Target, the archaeal NADPH-dependent 7-cyano-7-deazaguanine reductase QueF: MRDLLKTFENINKGKQYVCEHTFPELTAVCPTTQLPDFYTLRLLYEPNEKIIELKSLKLYLVNYRNEGIYHEELINKIMEDLKAVIEPNWIFIELEVAVRGGISTSVRRYWDKDEGDDIERAIEGI

Starting minibinder and first baseline: DLRKELRKVRKKLIIVEAILRMLERSIKRTGNPSDIRLYRRYERIYRRLRRRLREVRREIRAAAA

Modelled complex:
């Protein structure tokens, strides 16, 4: 599915700015229950050379709708695909899992080309 | 060196602001006590980072004089 992702040149390279995108209707299939899981995906990244093309990102995400995958595997697959295609300075992803009864579950991943994937180090300087 | 520090502080602020917005949405929908606790933690970090940003900007101005 990585092949579906396309990019444009970042004409503002060298400037510090952030792209933020929210995809409220991400769906996959729980391998255990065979029932759909529903997510809101939030993506933040600082572009280096490339910016993600949004139509291709939407198509990429929609293709998970029949994929049997757990939330932890899903976020890791999306992170590795976006990281490889965008090659950003840093990237942060949140999957908010839709739950009934008012309890939400979220999975979060972070990666920085210079500092790796430790969000506590990136935020608090540990 | 000061410009590198400024870039790091701005990056941290962007991430913390995003986390605070995500927690605000979750708290509004659910009232989850652990999200309220996390919100307070990240709000304190946000305030510290804002102070650090002002300090770094002052240092850059002082170095340019």
């Amino acid at each position: 599915m990585r092949d579906l992702l396309k990019t444009f040149e970042n004409i503002n390279k060298g400037k510090q700015y952030v792209c933020e995108h929210t995809f409220p209707e991400l769906t996959a299939v729980c391998p255990t229950t065979q029932l759909p899981d529903f997510y809101t995906l939030r993506l933040l990244y600082e572009p280096n050379e490339k910016i993600i093309e949004l139509k291709s990102l939407k198509l990429y995400l929609v293709n998970y709708r029949n994929e049997g995958i757990y939330h932890e595997e899903l976020i890791n697959k999306i992170m590795e695909d976006l990281k490889a295609v965008i090659e950003p300075n840093w990237i942060f992803i949140e999957l908010e899992v839709a739950v009934r009864g008012g309890i939400s579950t979220s999975v979060r991943r972070y990666w920085d080309k210079d500092e790796g994937d430790d969000i506590e180090r990136a935020i608090e300087g540990i | 060196d000061l410009r590198k520090e400024l870039r790091k502080v701005r990056k941290k602020l962007i991430i913390v602001e995003a986390i605070l917005r995500m927690l605000e949405r979750s708290i509004k929908r659910t009232g989850n006590p652990s999200d309220i606790r996390l919100y307070r933690r990240y709000e304190r970090i946000y305030r510290r980072l804002r102070r650090r940003l002002r300090e770094v900007r002052r240092e850059i101005r002082a170095a340019a004089a």

All structures and outcomes are computed rather than measured, with each effect inferred by comparing predicted interfaces.

## Mutant 1

The binder variant with p.Lys11Phe, p.Met22Arg, p.Arg25Trp and p.Arg29His should bind less tightly than the baseline, according to the prediction. Originally, Lys11 and Arg29 form salt bridges with target Asp112 and Glu96, and Met22 rests against target Arg42, Phe92 and Glu94. Removing those charge pairs may hurt, but the mutant cannot be placed reliably.

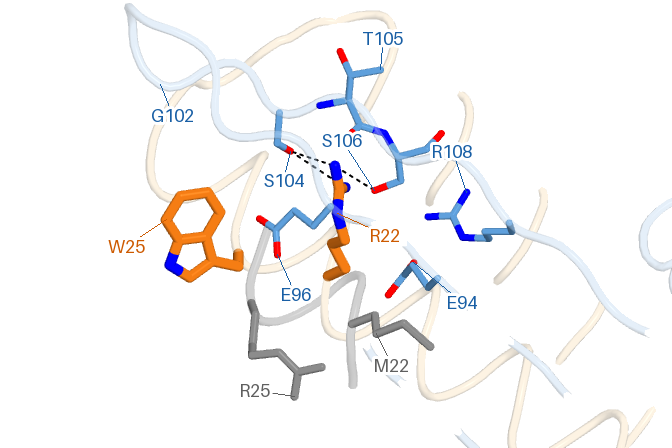
Binder p.Met22Arg and p.Arg25Trp (old side chains gray, new orange) near target Glu94, Glu96 and Arg108 (blue). Only one of the repeated predictions is pictured each time, with dashes for its possible hydrogen bonds; the text counts only contacts that most of the models share.

## Mutant 2

With p.Lys11Glu, p.Ala18Gln, p.Leu23Phe and p.Arg25Ile, the design is a weaker predicted binder than the baseline. No dependable complex emerges. Plausibly, Glu11 repels target Asp112, the lysine's former partner, while polar Gln18 is a poor match for target Leu44.

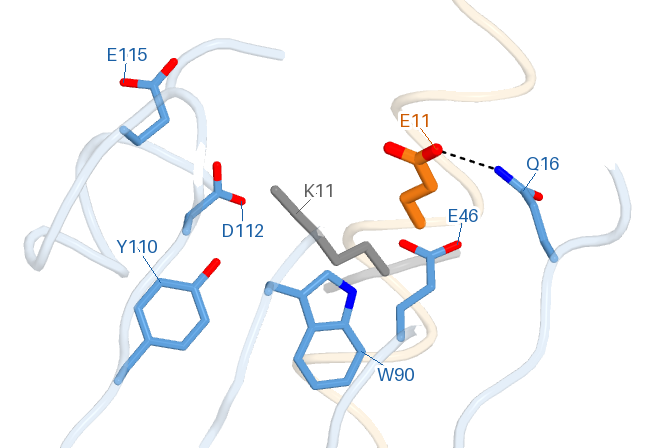
Binder p.Lys11Glu near target Trp90, Asp112 and Glu115.

## Mutant 3

Predicted affinity (p.Ile15Asp, p.Leu23Met, p.Arg29His, p.Arg41Phe): a decline from the baseline. Ile15 lies against target Trp90 and Tyr110, where burying a carboxylate is probably costly. The arginines that pair with target Glu96 and Glu124 also go, and the new geometry is uncertain.

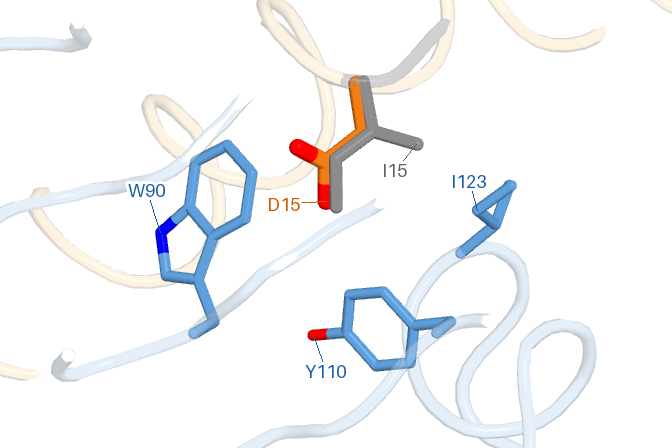
Binder p.Ile15Asp, laid onto the baseline pose, with target Trp90, Tyr110 and Ile123.

## Mutant 4

p.Arg7Thr, p.Lys12Arg, p.Ile19Asn and p.Arg41Leu: predicted binding deteriorates versus the baseline. Ile19 sits against target Phe92 and Ile119, a greasy surface ill suited to asparagine. Without a trustworthy structure of the mutant, that explanation remains tentative.

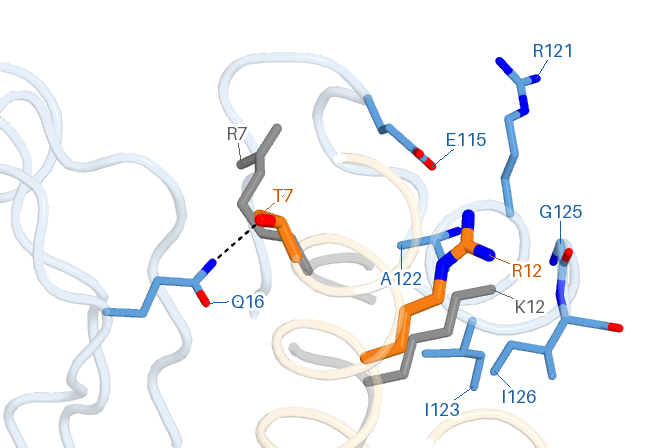
Binder p.Lys12Arg and p.Arg7Thr with target Gln16, Ala122 and Ile123.

## Mutant 5

In the p.Arg7Tyr, p.Ile45Leu variant, predicted recognition of the target is about equal to the baseline's. Tyr7 leans on target Gln16, which arginine only grazes. Leu45 keeps isoleucine's contact with target Ile123 but loses Glu124, so the changes may offset each other. Neither is kept.

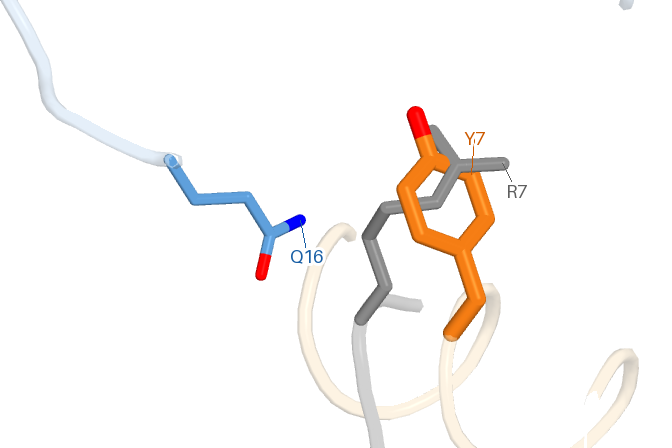
Binder p.Arg7Tyr beside target Gln16.

## Mutant 6

The p.Leu23Asp, p.Arg41Ala variant is expected to bind about as well as the baseline. Asp23 turns a marginal contact with target Arg108 into a salt bridge, but approaches the like-charged target Glu94. Ala41 gives up the bridge to target Glu124. These effects may cancel, and the baseline stays.

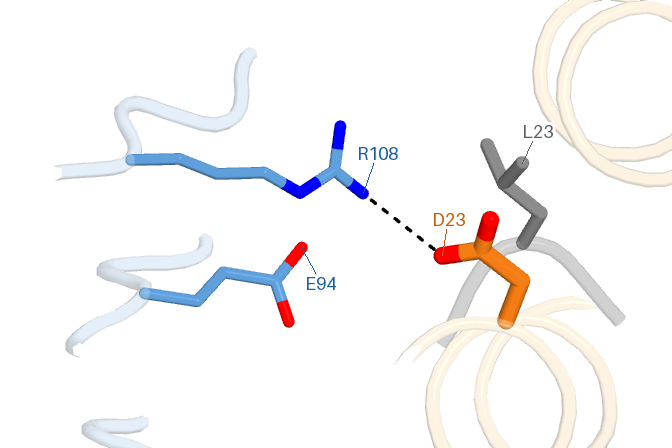
Binder p.Leu23Asp with target Glu94 and Arg108.

## Mutant 7

As a variant of the baseline, p.Ile15Ser with p.Ala18Met is a weaker predicted binder. Its placement is unresolved. Small, polar serine probably covers target Trp90 and Tyr110 less well than isoleucine, and methionine may fit awkwardly where alanine meets target Leu44.

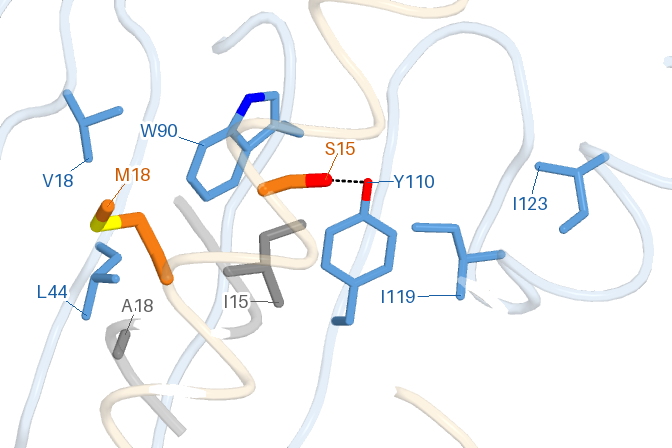
Binder p.Ile15Ser and p.Ala18Met with target Leu44, Trp90 and Tyr110.

## Mutant 8

Predicted affinity (p.Arg7Leu, p.Arg25Glu): no real departure from the baseline. Position 7 still only brushes target Gln16. Glu25 replaces a like-charge encounter with target Arg42 by a salt bridge, and the contacts do not explain why no benefit follows. Neither substitution is retained.

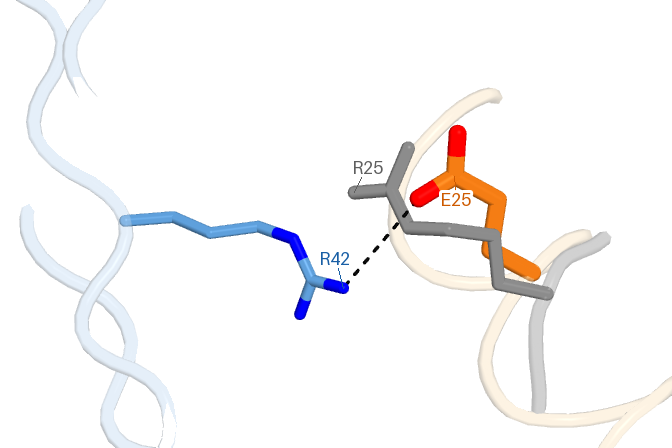
Binder p.Arg25Glu beside target Arg42.

## Mutant 9

p.Ile15Leu and p.Val16Thr: predicted binding improves greatly over the baseline. Leu15 keeps isoleucine's contacts with target Trp90 and Tyr110 and also reaches Phe92, Ile119 and Ile123. Thr16 has less contact with target Ile123 than valine does. Leucine, branching farther from the backbone, probably fits better between the target's sheet and helix, although its effect is not isolated. Both substitutions enter the baseline.

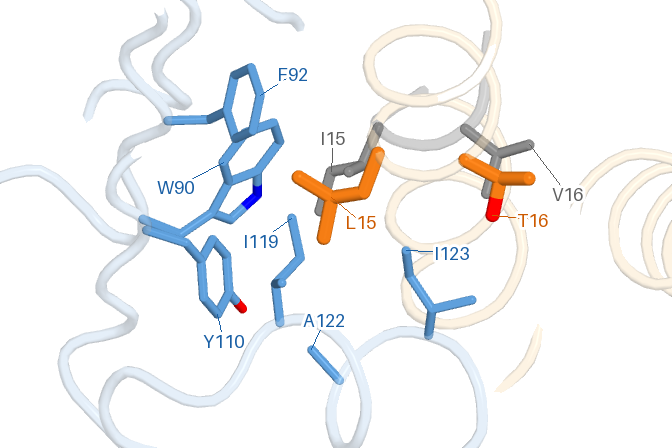
Binder p.Ile15Leu and p.Val16Thr with target Trp90, Phe92, Tyr110, Ile119 and Ile123.

## Mutant 10

In the variant with p.Lys12Tyr, p.Ser26Asn, p.Arg29His and p.Ile45His, predicted recognition is far poorer than in the baseline. Tyr12 reaches target Ile126 but loses lysine's hydrogen bond to the Gly125 backbone. His45 trades target Glu124 for Glu120 and Ile123, while positions 26 and 29 offer little before or after. Binder Arg10 also releases target Gln16, so lost polar anchors may be responsible.

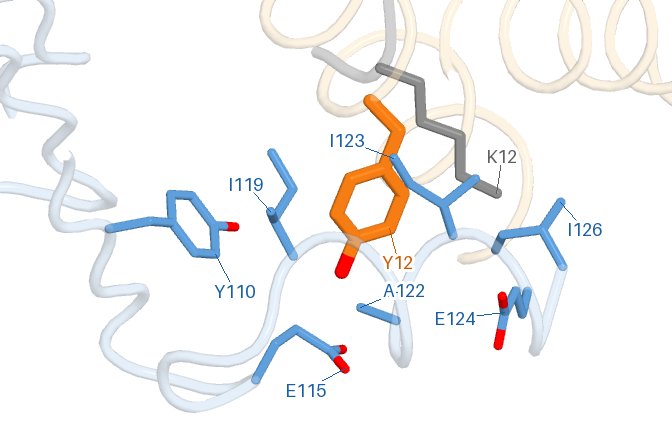
Binder p.Lys12Tyr with target Ala122, Ile123 and Ile126.

## Mutant 11

The p.Tyr42His, p.Ile45Tyr variant is expected to bind far less tightly than the baseline. His42 loses tyrosine's packing against target Ile123. Tyr45 goes beyond isoleucine's contact with target Glu124, hydrogen bonding to the backbone there and at Ile123. Binder Ile19, however, leaves target Ile119. The lost hydrophobic packing may outweigh the added bonds.

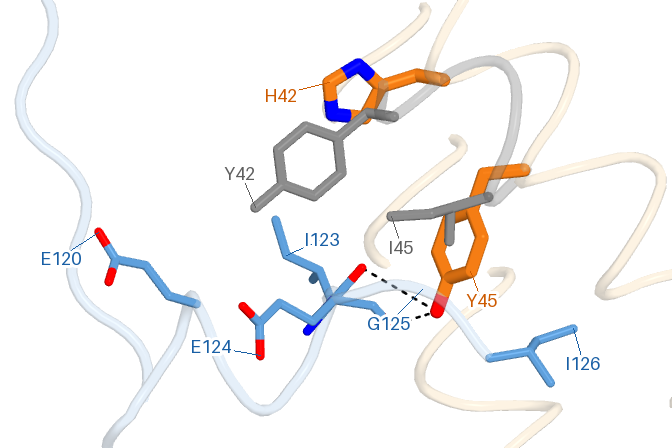
Binder p.Ile45Tyr and p.Tyr42His with target Ile123, Glu124 and Ile126.

## Mutant 12

With p.Arg7Lys, p.Lys12Arg, p.Arg29Met and p.Tyr42Thr, the design is a much weaker predicted binder than the baseline. Lys7 lacks the links to target Gln16 and Glu46 that Arg7 makes in this baseline. Arg12 moves a backbone hydrogen bond from target Gly125 to Ala122, Thr42 loses target Ile123, and Met29 finds no lasting partner. The binder shifts, suggesting that preserving charge need not preserve fit.

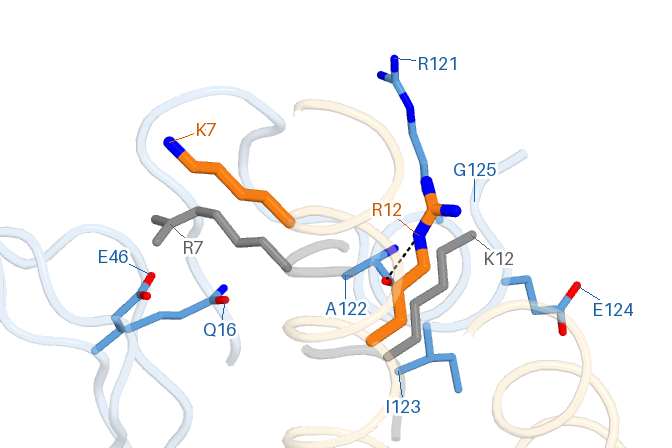
Binder p.Lys12Arg and p.Arg7Lys with target Gln16, Glu46, Ala122 and Gly125.

## Mutant 13

Predicted affinity (p.Lys11Arg, p.Leu15Met): a steep decline from the baseline. Arg11 keeps target Trp90 and Asp112 but loses Tyr110, swaps Glu115 for Asp114 and nears the positive Lys113. Met15 misses leucine's contacts with target Phe92 and Ile123, and the binder repositions. This patch appears sensitive to shape even when the chemistry is conserved.

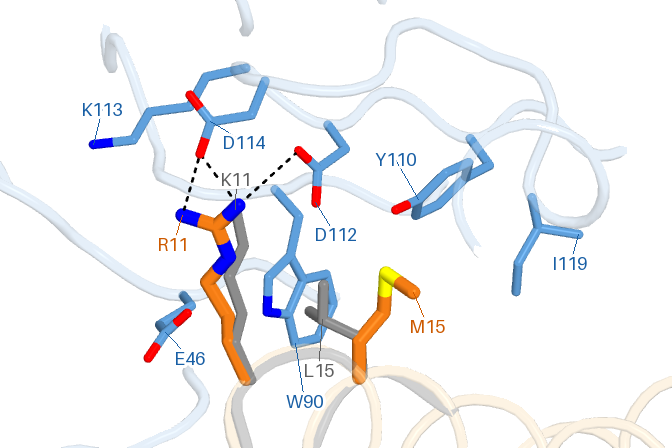
Binder p.Lys11Arg and p.Leu15Met, with the old binder laid onto the new pose, near target Trp90, Tyr110 and Asp112.

## Mutant 14

p.Lys12Arg, p.Ile14Leu, p.Leu15Arg and p.Tyr42Phe: modelled binding deteriorates versus the baseline. Arg15 pairs with target Asp112 but abandons Phe92 and Ile119, and Leu14 loses target Trp90. Arg12 bonds to the target backbone at Ala122 instead of Gly125, while Phe42 keeps target Ile123 and adds Ile119. The binder moves, and the new salt bridge may not repay the disturbed packing.

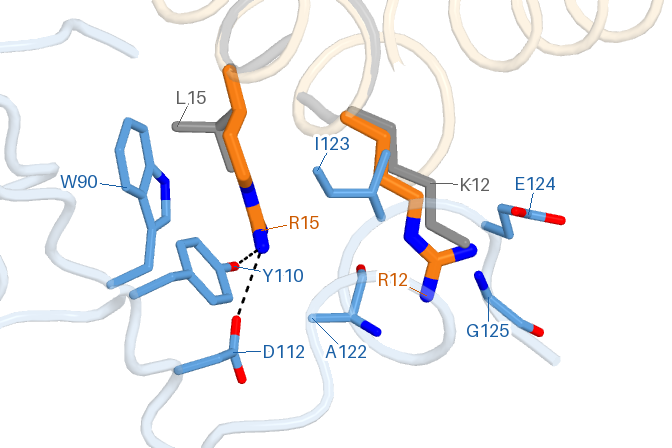
Binder p.Leu15Arg and p.Lys12Arg, with the old binder laid onto the new pose, near target Trp90, Asp112 and Ala122.

## Mutant 15

In the variant with p.Ala18Ile, p.Met22Trp, p.Ser26Glu and p.Glu43Gln, predicted recognition is improved over the baseline. Ile18 covers target Leu44, Trp90 and Phe92, where alanine meets only Phe92. Trp22 keeps methionine's packing against target Glu94 and Arg108. Both Trp22 and Glu26, which replaces a scarcely engaged serine, hydrogen bond to target Ser106. Position 43 makes no stable contact either way. Fuller coverage of the target's sheet probably helps, and all four substitutions join the baseline.

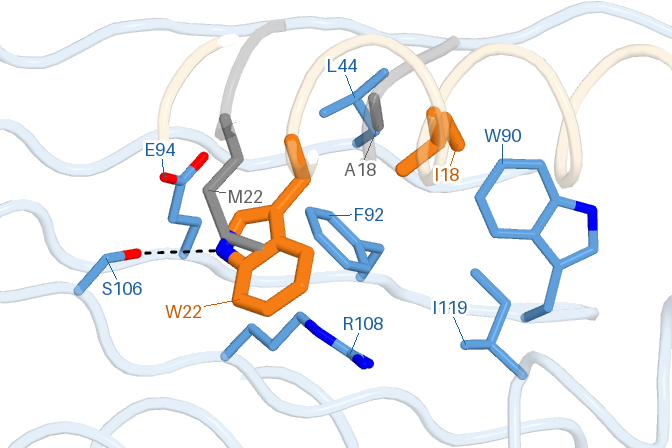
Binder p.Met22Trp and p.Ala18Ile with target Leu44, Trp90, Phe92, Ser106 and Arg108.

## Mutant 16

The p.Thr16Phe, p.Trp22Leu variant is predicted to bind far less tightly than the baseline. Phe16 presses on target Ile123, which threonine only skims. Leu22 touches target Phe92 instead of Glu94, Ser106 and Arg108, and binder Glu26 switches from target Ser106 to Arg108. Losing the broad, hydrogen-bonding indole is a plausible cause, though bulk at position 16 may contribute.

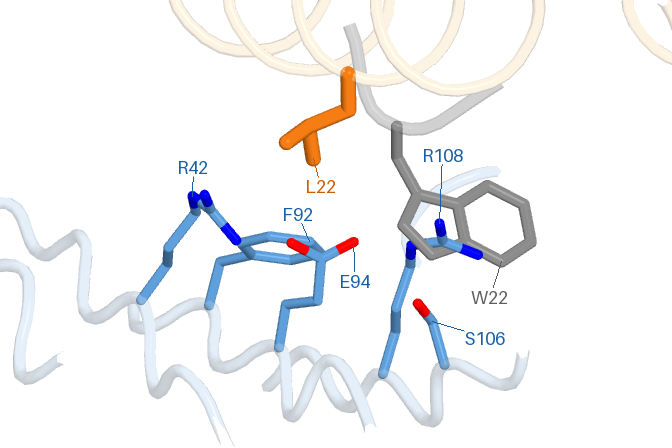
Binder p.Trp22Leu with target Phe92, Glu94, Ser106 and Arg108.

## Mutant 17

As a variant of the baseline, p.Leu15Ser with p.Ile19Trp is a far weaker predicted binder. No convincing arrangement is found. Both original residues meet target Ile119 and Ile123, so serine may leave a gap there while tryptophan crowds the site.

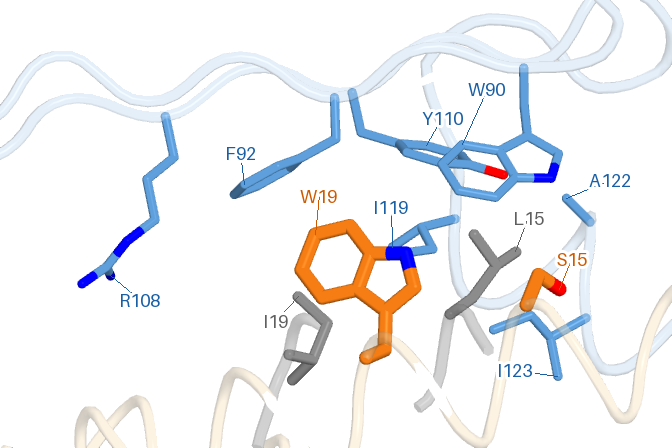
Binder p.Leu15Ser and p.Ile19Trp with target Trp90, Tyr110, Ile119 and Ile123.

## What the predictions favor

Mutant 15 is the best design, with far better predicted binding than the start. It carries p.Ile15Leu, p.Val16Thr, p.Ala18Ile, p.Met22Trp, p.Ser26Glu and p.Glu43Gln.

Final sequence: DLRKELRKVRKKLILTEIILRWLEREIKRTGNPSDIRLYRRYQRIYRRLRRRLREVRREIRAAAA

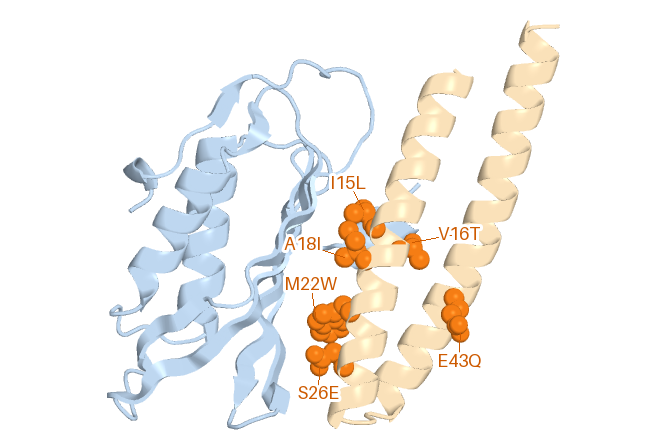
The final complex, with the target pale blue, the binder pale orange and side chains that differ from the start as orange spheres.

Every mutant combines substitutions, so preferences at single positions are inferences. The predictions favor an aliphatic face on the binder's first helix. Leu15 is central, with isoleucines at 14, 18 and 19, together covering the target's Trp90, Phe92, Tyr110, Ile119 and Ile123 patch. Farther along, they favor tryptophan at 22 and a hydrogen-bond acceptor such as glutamate at 26, both engaging target Ser106.

Around this core, the favored design keeps Lys11 paired with target Asp112, Lys12 bonded to the target's C-terminal backbone, and Arg7 and Arg10 on target Gln16. On the binder's second helix, aromatic Tyr42 covers target Ile123.

The predictions argue against polar or charged residues at 15, asparagine or tryptophan at 19, shrinking 22 or 42, and even arginine in place of the lysines at 11 and 12. Mutants that add salt bridges at 23 or 25 bring no net predicted gain, so close hydrophobic fit appears to matter more than extra charge pairs.